# Side-chain swaps in an antibody against the molybdopterin synthase sulfur carrier subunit

A surface that mixes charged, polar and oily groups asks a binder to do several things at once: pair charges, replace hydrogen bonds to water, and cover nonpolar patches. This site on the molybdopterin synthase sulfur carrier subunit spreads such a mixture across a helix, strands and loops. The binder is an antibody Fv, made of heavy and light variable domains.

Target sequence: MKIYARFFALYRERVGQTMVEMDLPEDATVADLVDDVLKRWPDFSPEPSKIVTAANKEYVKHTHVLEDGDEVAFIPPVSGGA

Starting antibody: VH: QVQLQESGPGLVKPSETLSLTCTVSGFSDSTFDDHWVRQAPGKGLEWLGVILYLRSAGYNTPFTSRLTISVDTSKNQFSLKLSSVTAADTAVYYCARDGVFEDVHWGQGTLVTVSS VL: EIVLTQSPDFQSVTPKEKVTITCRASQSVGLDLHWYQQKPDQSPKLLIKHVNRLESGIPSRFSGSGSGTDFTLTINSLEAEDAATYYCQQTNGDTATFGQGTKLEIK

The two are predicted to dock like this:
Amino acid sequence: MKIYARFFALYRERVGQTMVEMDLPEDATVADLVDDVLKRWPDFSPEPSKIVTAANKEYVKHTHVLEDGDEVAFIPPVSGGA
Amino acid sequence: QVQLQESGPGLVKPSETLSLTCTVSGFSDSTFDDHWVRQAPGKGLEWLGVILYLRSAGYNTPFTSRLTISVDTSKNQFSLKLSSVTAADTAVYYCARDGVFEDVHWGQGTLVTVSS
Amino acid sequence: EIVLTQSPDFQSVTPKEKVTITCRASQSVGLDLHWYQQKPDQSPKLLIKHVNRLESGIPSRFSGSGSGTDFTLTINSLEAEDAATYYCQQTNGDTATFGQGTKLEIK
Repeated sequence: MKIYARFFALYRERVGQTMVEMDLPEDATVADLVDDVLKRWPDFSPEPSKIVTAANKEYVKHTHVLEDGDEVAFIPPVSGGA
Repeated sequence: QVQLQESGPGLVKPSETLSLTCTVSGFSDSTFDDHWVRQAPGKGLEWLGVILYLRSAGYNTPFTSRLTISVDTSKNQFSLKLSSVTAADTAVYYCARDGVFEDVHWGQGTLVTVSS
Repeated sequence: EIVLTQSPDFQSVTPKEKVTITCRASQSVGLDLHWYQQKPDQSPKLLIKHVNRLESGIPSRFSGSGSGTDFTLTINSLEAEDAATYYCQQTNGDTATFGQGTKLEIK
């Protein structure tokens, strides 16, 4: 299953790309995507469970089940958090 | 409805500083990346720089010594200052914003002429 | 420093023909390659985001493909209104640069 992670501001800076293609198992959740992002970029976030995410332009919880081709935005904290 | 509007002097003398401001209205995203782009008459698009929200700016290599991009979040504005201008800096200047939920939006552009 | 080189610089085309414009990056840009259309005296208009993601309201005759360093914009059946200058743009890393542009004219 192909999922497309989008990165802005702080997260764009840490990843060095605005979009990355990720391969995930069928019925994977946003939590599974977050785990794979942290595997690839270990310093992405000190608190991965608190990362704000949006799927297809709607805010979603990490329990959200993904579909093939979904675009997931990783939204950094507005206060410049660590 | 999202709008970006460039403002600033249309005429700047050689060796002086070109200063432009982009005012954004109707934008709903809490995070975004802001760009300045220019186009000399009859020429292509030239990217000048970006400011990542709450982070530092990145500049196109030829402009690193002359260009400053800054933001005023209280006024929902971002700005460009280009120092030591010459006739080669005559161009239409565009601002643009890329957001999470809003598609990329461009201003209509403003012509800045560098002439005595 | 990522340089984008488009080909061709100029093309005169007949309506209903297929048009192909290429963009080569000096190093890999991943999926961070976008296509813009610009008509005289207008702001650039985003057509395709991240290689092949067609923007809302853009006709399906436009498509994008490619990977890594080699990218293509295709117009499958040219319309008169498609006469414009086309730019690729990369946003990889902390920079965003444009190709030199490709001007399409109607014969």

All structures and binding effects here come from computing and assessing model interfaces, and none is measured. Antibody residues are labelled heavy or light and numbered sequentially along each chain shown. Each candidate is compared with the parent sequence, meaning the best design up to that point.

Candidate 1. Heavy L54N replaces a CDR-H2 leucine that rests against target loop residues V78 and S79. The modelled interaction gets weaker. The complex cannot be placed reliably, so the new contacts are unknown, but a polar amide is probably a poor partner for the target's valine.

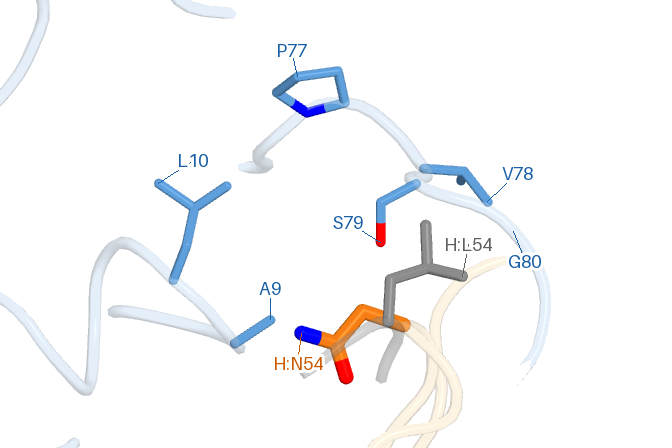
Heavy L54N is shown near target V78 and S79, with the old side chain gray, the new one orange and target residues blue. Only one of the repeated predictions is pictured each time, with dashes for its possible hydrogen bonds; the description keeps to bonds found in a majority of the models.

Candidate 2. Heavy D33L puts leucine in place of a CDR-H1 aspartate that forms a salt bridge with R12 on the target helix. This is a poorer predicted binder. Its position on the target is uncertain, though the likely cost is that leucine offers the arginine no countercharge.

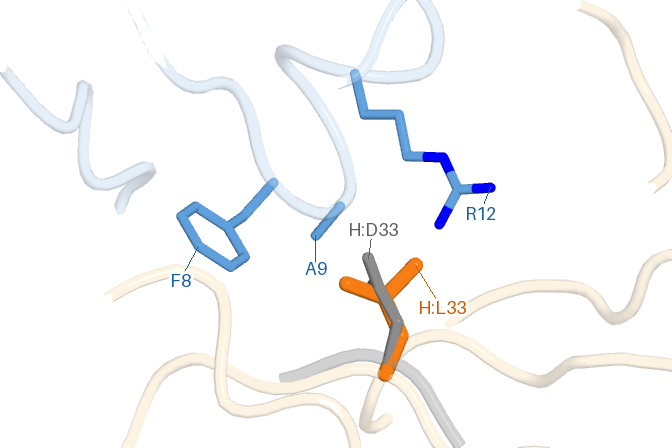
Heavy D33L is laid onto the parent's pose beside target F8, A9 and R12.

Candidate 3. Light D94N neutralizes a CDR-L3 aspartate that has no consistent contact with the target. The modelled interaction gets stronger, and the swap enters the parent sequence. The asparagine only grazes target R12 and E13, while light T91 loses its hydrogen bond to target T18. Less repulsion from target E13 may explain the gain, but the contacts do not settle it.

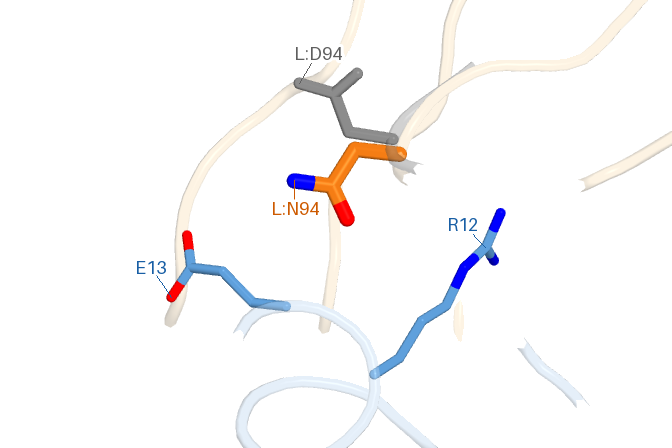
Light D94N appears beside target R12 and E13.

Candidate 4. Heavy S30L enlarges a CDR-H1 serine that just reaches target V78. Predicted binding is about the same, so the parent sequence stays. Leucine sits against the valine and light T91 regains its hydrogen bond to target T18, but heavy F101 loses contact with target I75. These changes may offset one another.

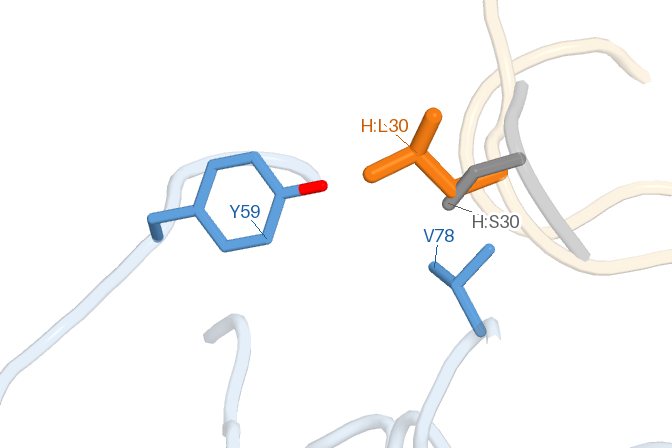
Heavy S30L is drawn with target Y59 and V78.

Candidate 5. Heavy T31L + heavy Y53L changes a CDR-H1 threonine lying against target P76 and a CDR-H2 tyrosine lying against target V78. The result is a poorer predicted binder. Heavy L31 still meets the proline, but heavy L53 finds no lasting partner, and heavy L52 parts from target R12. Losing the tyrosine's reach is a plausible cause, although neither swap is tested alone.

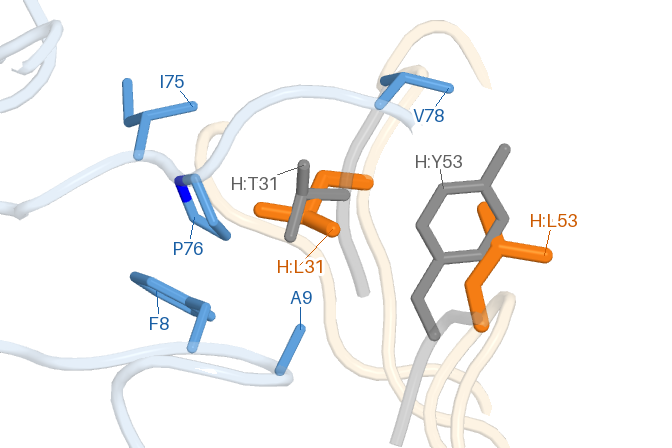
Heavy T31L + heavy Y53L is shown with target F8, A9, P76 and V78.

Candidate 6. Light L31Y + light T91W introduces two aromatic side chains. The CDR-L1 leucine covers target strand residues Y4, M19 and E21, and the CDR-L3 threonine hydrogen-bonds through its backbone to target R12. Together the swaps weaken the modelled interaction. Tyrosine adds a hydrogen bond to target E21 but gives up M19, and tryptophan merely brushes target R12 and T18. One or both rings may fit the space badly.

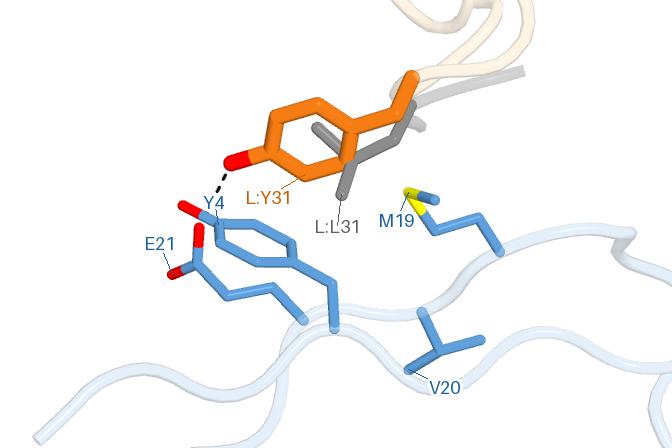
Light L31Y is shown against target Y4, M19 and E21.

Candidate 7. Heavy R55G removes a CDR-H2 side chain that lies along target A9 and L10 and forms a salt bridge with target E13. This is a far poorer predicted binder. No dependable placement emerges, but glycine can supply neither the packing nor the charge, which probably accounts for the drop.

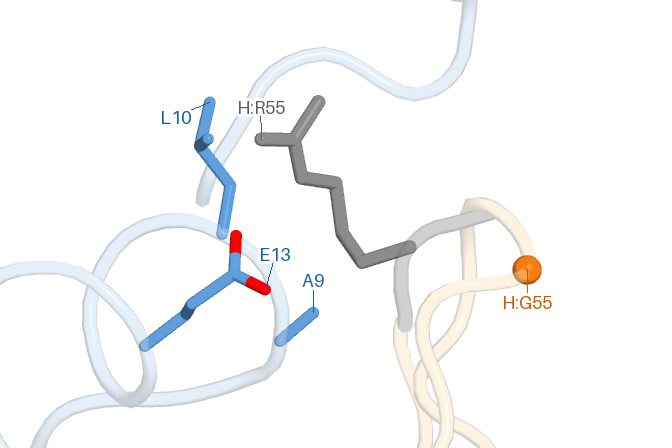
Heavy R55G is superposed on the parent's pose near target A9, L10 and E13.

Candidate 8. Heavy S56P + light N92H alters two residues with only glancing contacts: a CDR-H2 serine near target E13 and a CDR-L3 asparagine near target G16 and Q17. The pair makes a better predicted binder, and both swaps are carried forward. Histidine settles against target Q17, while proline makes no steady contact. Light R53 gains packing with target E71 and light T95 a backbone hydrogen bond to target R12. Light H50 trades its hydrogen bond to target T18 for packing, and heavy F101 leaves target I75. The histidine's ring, a loop stiffened by proline, or both could be responsible.

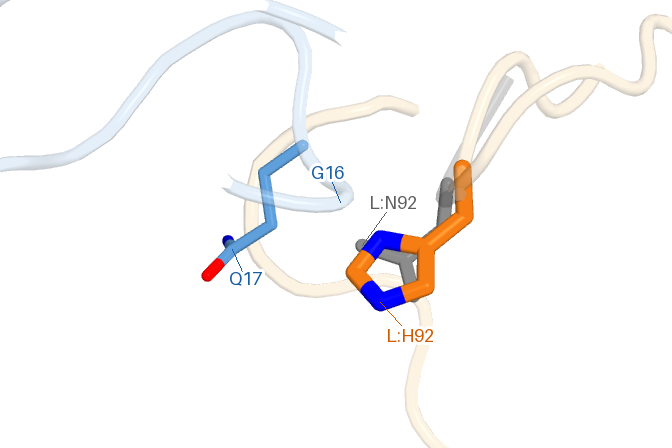
Light N92H appears next to target G16 and Q17.

Candidate 9. Light D32L replaces a CDR-L1 aspartate that nestles against target Q17 and T18, hydrogen-bonding to the T18 side chain and to the target backbone at T18 and M19. The modelled interaction gets much weaker. The antibody shifts, bringing leucine against target Y4 and M19 and rearranging heavy-chain contacts too. The aspartate's hydrogen bonds probably hold the antibody in register, which a hydrocarbon side chain cannot do in the same way.

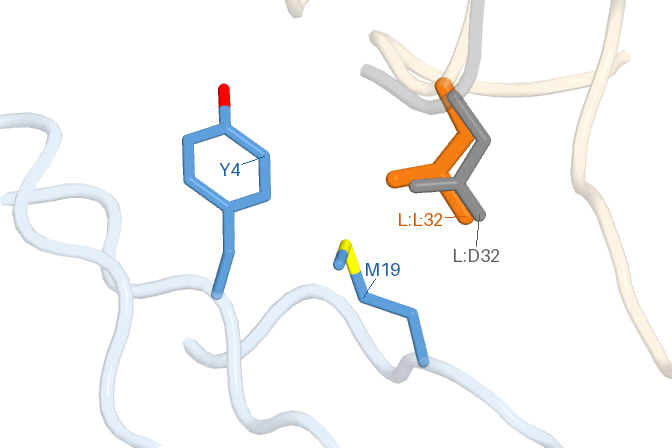
Light D32L is shown near target Y4 and M19, with the parent laid onto the candidate's pose.

Candidate 10. Heavy L52M + heavy R55N changes two CDR-H2 residues. The leucine touches target A9, R12 and E13, and the arginine spans target A9, L10 and E13, pairing with the glutamate's charge. A far poorer predicted binder results. Methionine keeps only target R12 and asparagine only target A9. Heavy D98 gains a salt bridge to target R6, but this apparently cannot make up for the contacts lost around the helix and elsewhere.

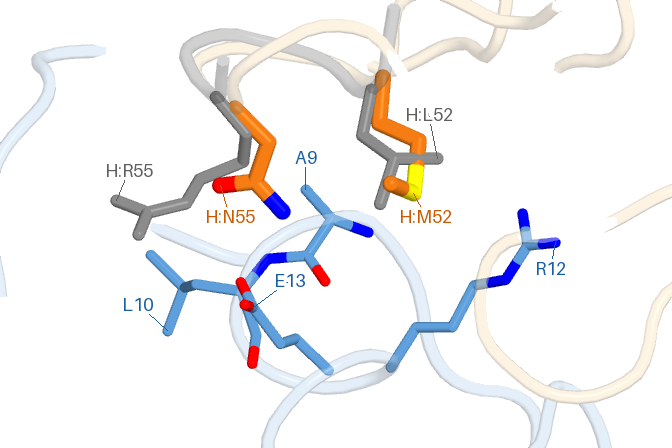
Heavy L52M + heavy R55N is drawn with target A9, L10, R12 and E13.

Candidate 11. Heavy L54S shortens the leucine that covers target V78. The modelled interaction weakens. Serine only skims target S79, although heavy Y53 now meets the valine. Since asparagine also fares worse here, the position seems to need a sizeable nonpolar side chain.

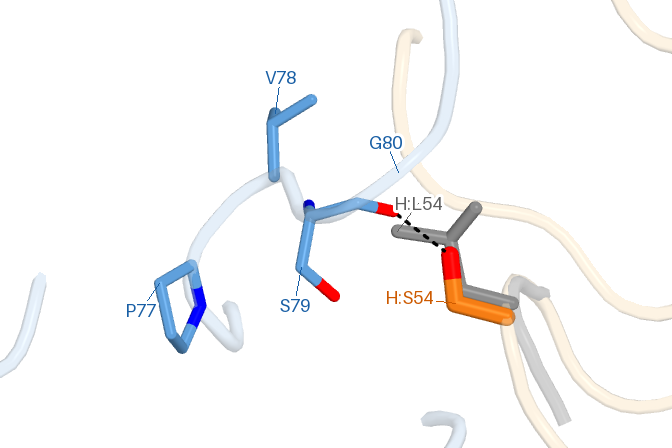
Heavy L54S appears beside target P77, V78 and S79.

Candidate 12. Heavy R55V puts a small branched hydrocarbon in place of the arginine that contacts target A9, L10 and E13. The candidate is a much poorer predicted binder. Valine touches the same residues but makes no salt bridge, and some contacts elsewhere slip, including the backbone hydrogen bond from heavy V100 to target R6. This suggests that packing alone is insufficient here and that the charge matters.

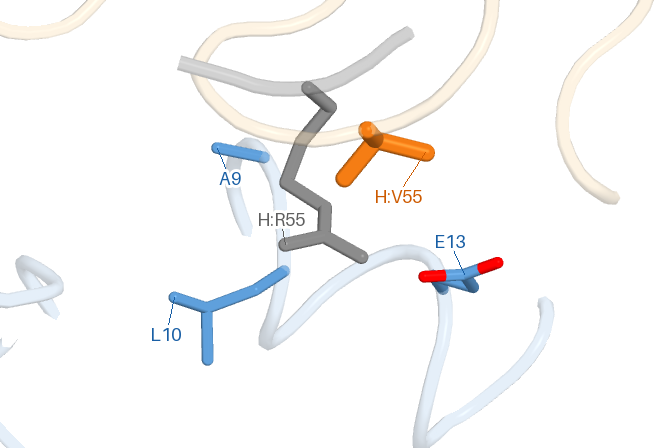
Heavy R55V is shown with target A9, L10 and E13.

Candidate 13. Heavy R55N + light R53N exchanges two arginines for amides. The heavy one pairs with target E13, while the light one, in CDR-L2, lies across target Y4 and M19 and pairs with target E71. The modelled interaction becomes far weaker. The structure is too uncertain to show contacts, but removing a salt bridge from each chain is a likely reason.

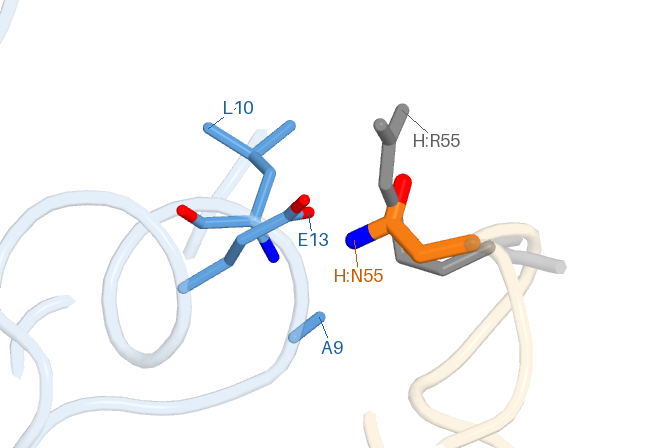
Heavy R55N is drawn near target A9, L10 and E13.

Candidate 14. Heavy R55G is now made in the parent sequence that carries heavy S56P + light N92H, where the arginine meets target A9, L10 and E13. Again it gives a far poorer predicted binder. Glycine scarcely reaches target L10. Heavy Y53 and P56 pick up contacts with target A9 and E13 respectively, but these neutral neighbours presumably cannot stand in for the salt bridge.

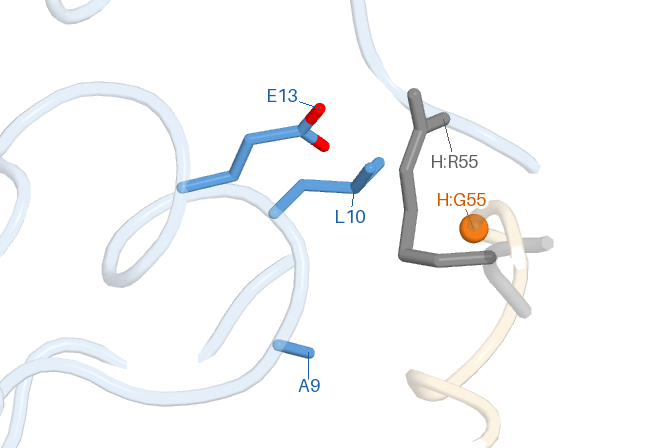
Heavy R55G appears with target A9, L10 and E13.

Candidate 15. Heavy V100D + light G30N alters CDR-H3 and CDR-L1. The valine sits on target F8 and I75, with a backbone hydrogen bond to target R6, and the glycine lightly touches target Q17. The modelled interaction gets much weaker, and no trustworthy arrangement is found. Putting a carboxylate on an oily patch is probably costly, though replacing the glycine may contribute.

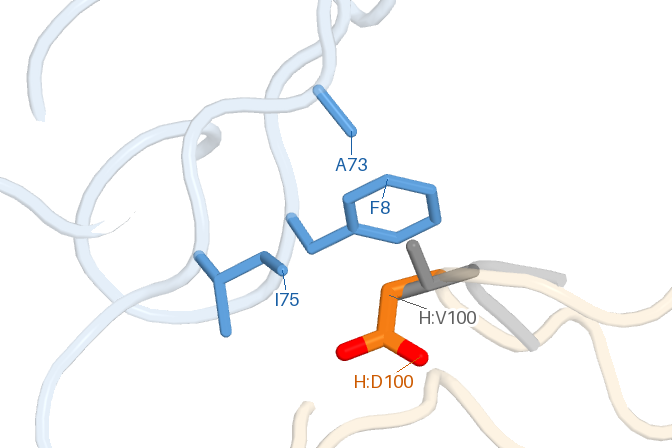
Heavy V100D is shown near target F8, A73 and I75.

Candidate 16. Heavy G58Y adds a large side chain at a CDR-H2 position with no regular target contact. This is a better predicted binder and becomes the parent sequence. Tyrosine leans on target E13 and hydrogen-bonds to it, while heavy L52 loses contact with target R12. The ring likely bridges a gap, giving the glutamate another polar partner alongside heavy R55.

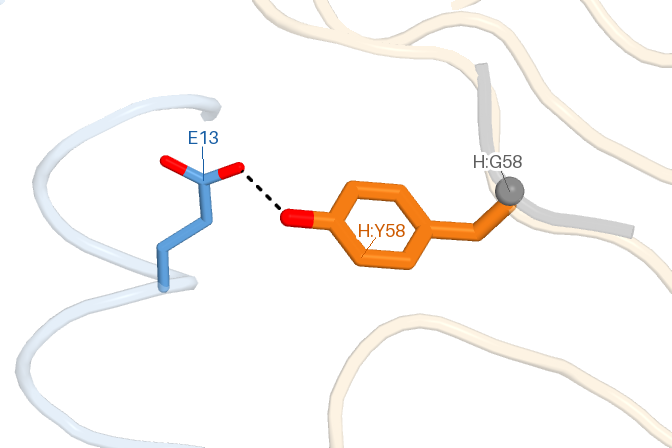
Heavy G58Y is drawn beside target E13.

Candidate 17. Heavy Y53D + light R53N replaces a tyrosine at the fringe of target A9 and V78, and the arginine that covers target Y4 and M19 and pairs with target E71. The modelled interaction is far weaker. Both new residues make only faint contact, heavy L54 leaves target V78, and heavy R55 leaves target A9. The lost light-chain salt bridge and the disturbed CDR-H2 packing could each play a part.

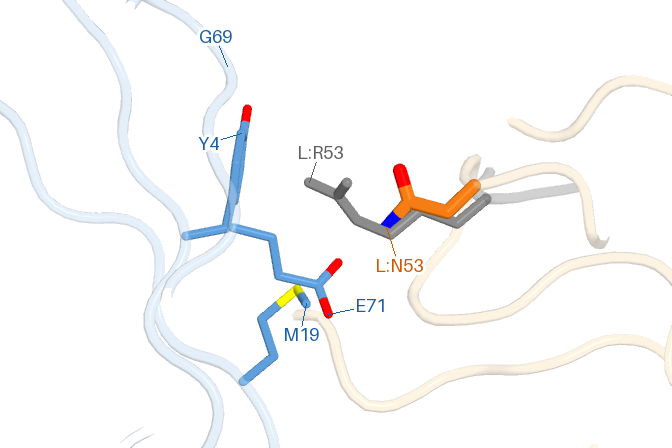
Light R53N appears with target Y4, M19 and E71.

Candidate 18. Heavy R55G + heavy F101L removes the arginine paired with target E13 and shrinks a CDR-H3 phenylalanine that rests on target A54, K57 and Y59. This yields a far poorer predicted binder. Glycine holds no contact, and leucine retains target K57 and Y59 but not A54. Heavy R55G is very damaging alone, so the leucine's effect remains unclear.

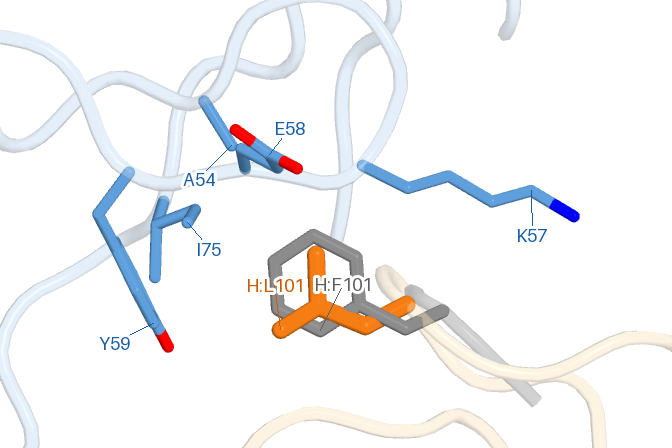
Heavy F101L is shown among target A54, K57, Y59 and I75.

The best design overall is candidate 16, which carries heavy S56P + heavy G58Y + light N92H + light D94N. It is a far better predicted binder than the starting antibody, and its interface is modelled with confidence.

Final antibody: VH: QVQLQESGPGLVKPSETLSLTCTVSGFSDSTFDDHWVRQAPGKGLEWLGVILYLRPAYYNTPFTSRLTISVDTSKNQFSLKLSSVTAADTAVYYCARDGVFEDVHWGQGTLVTVSS VL: EIVLTQSPDFQSVTPKEKVTITCRASQSVGLDLHWYQQKPDQSPKLLIKHVNRLESGIPSRFSGSGSGTDFTLTINSLEAEDAATYYCQQTHGNTATFGQGTKLEIK

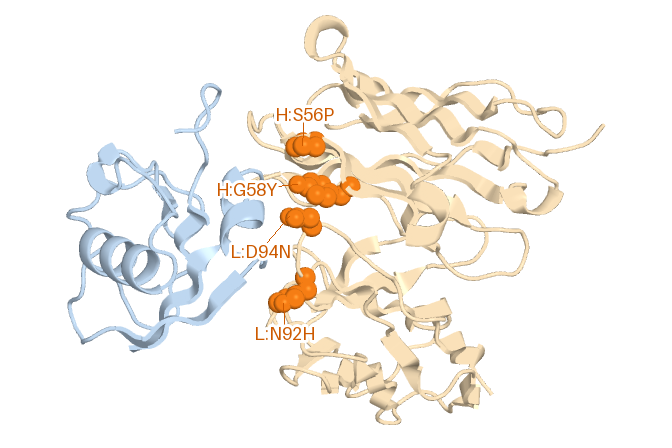
The whole final complex shows the target in pale blue and the antibody in pale orange, with side chains that differ from the start as orange spheres.

The predictions favor a binder that answers both charges on the target helix, with arginine at heavy 55 for target E13 and aspartate at heavy 33 for target R12. They also favor aspartate at light 32, hydrogen-bonded to target T18 and M19, and a nonpolar leucine at heavy 54 against target V78. Single swaps support each of these. Valine at heavy 100 on target F8 and I75, and arginine at light 53 opposite target E71, also look worth keeping, though that evidence comes from paired swaps.

Around this core, the predicted gains come at positions that start with little or no contact: tyrosine at heavy 58, neutral asparagine at light 94, and proline at heavy 56 together with histidine at light 92. The models disfavor trading salt bridges or hydrogen-bond networks for hydrocarbon, shortening heavy R55, and placing small polar or charged side chains against the target's nonpolar patches.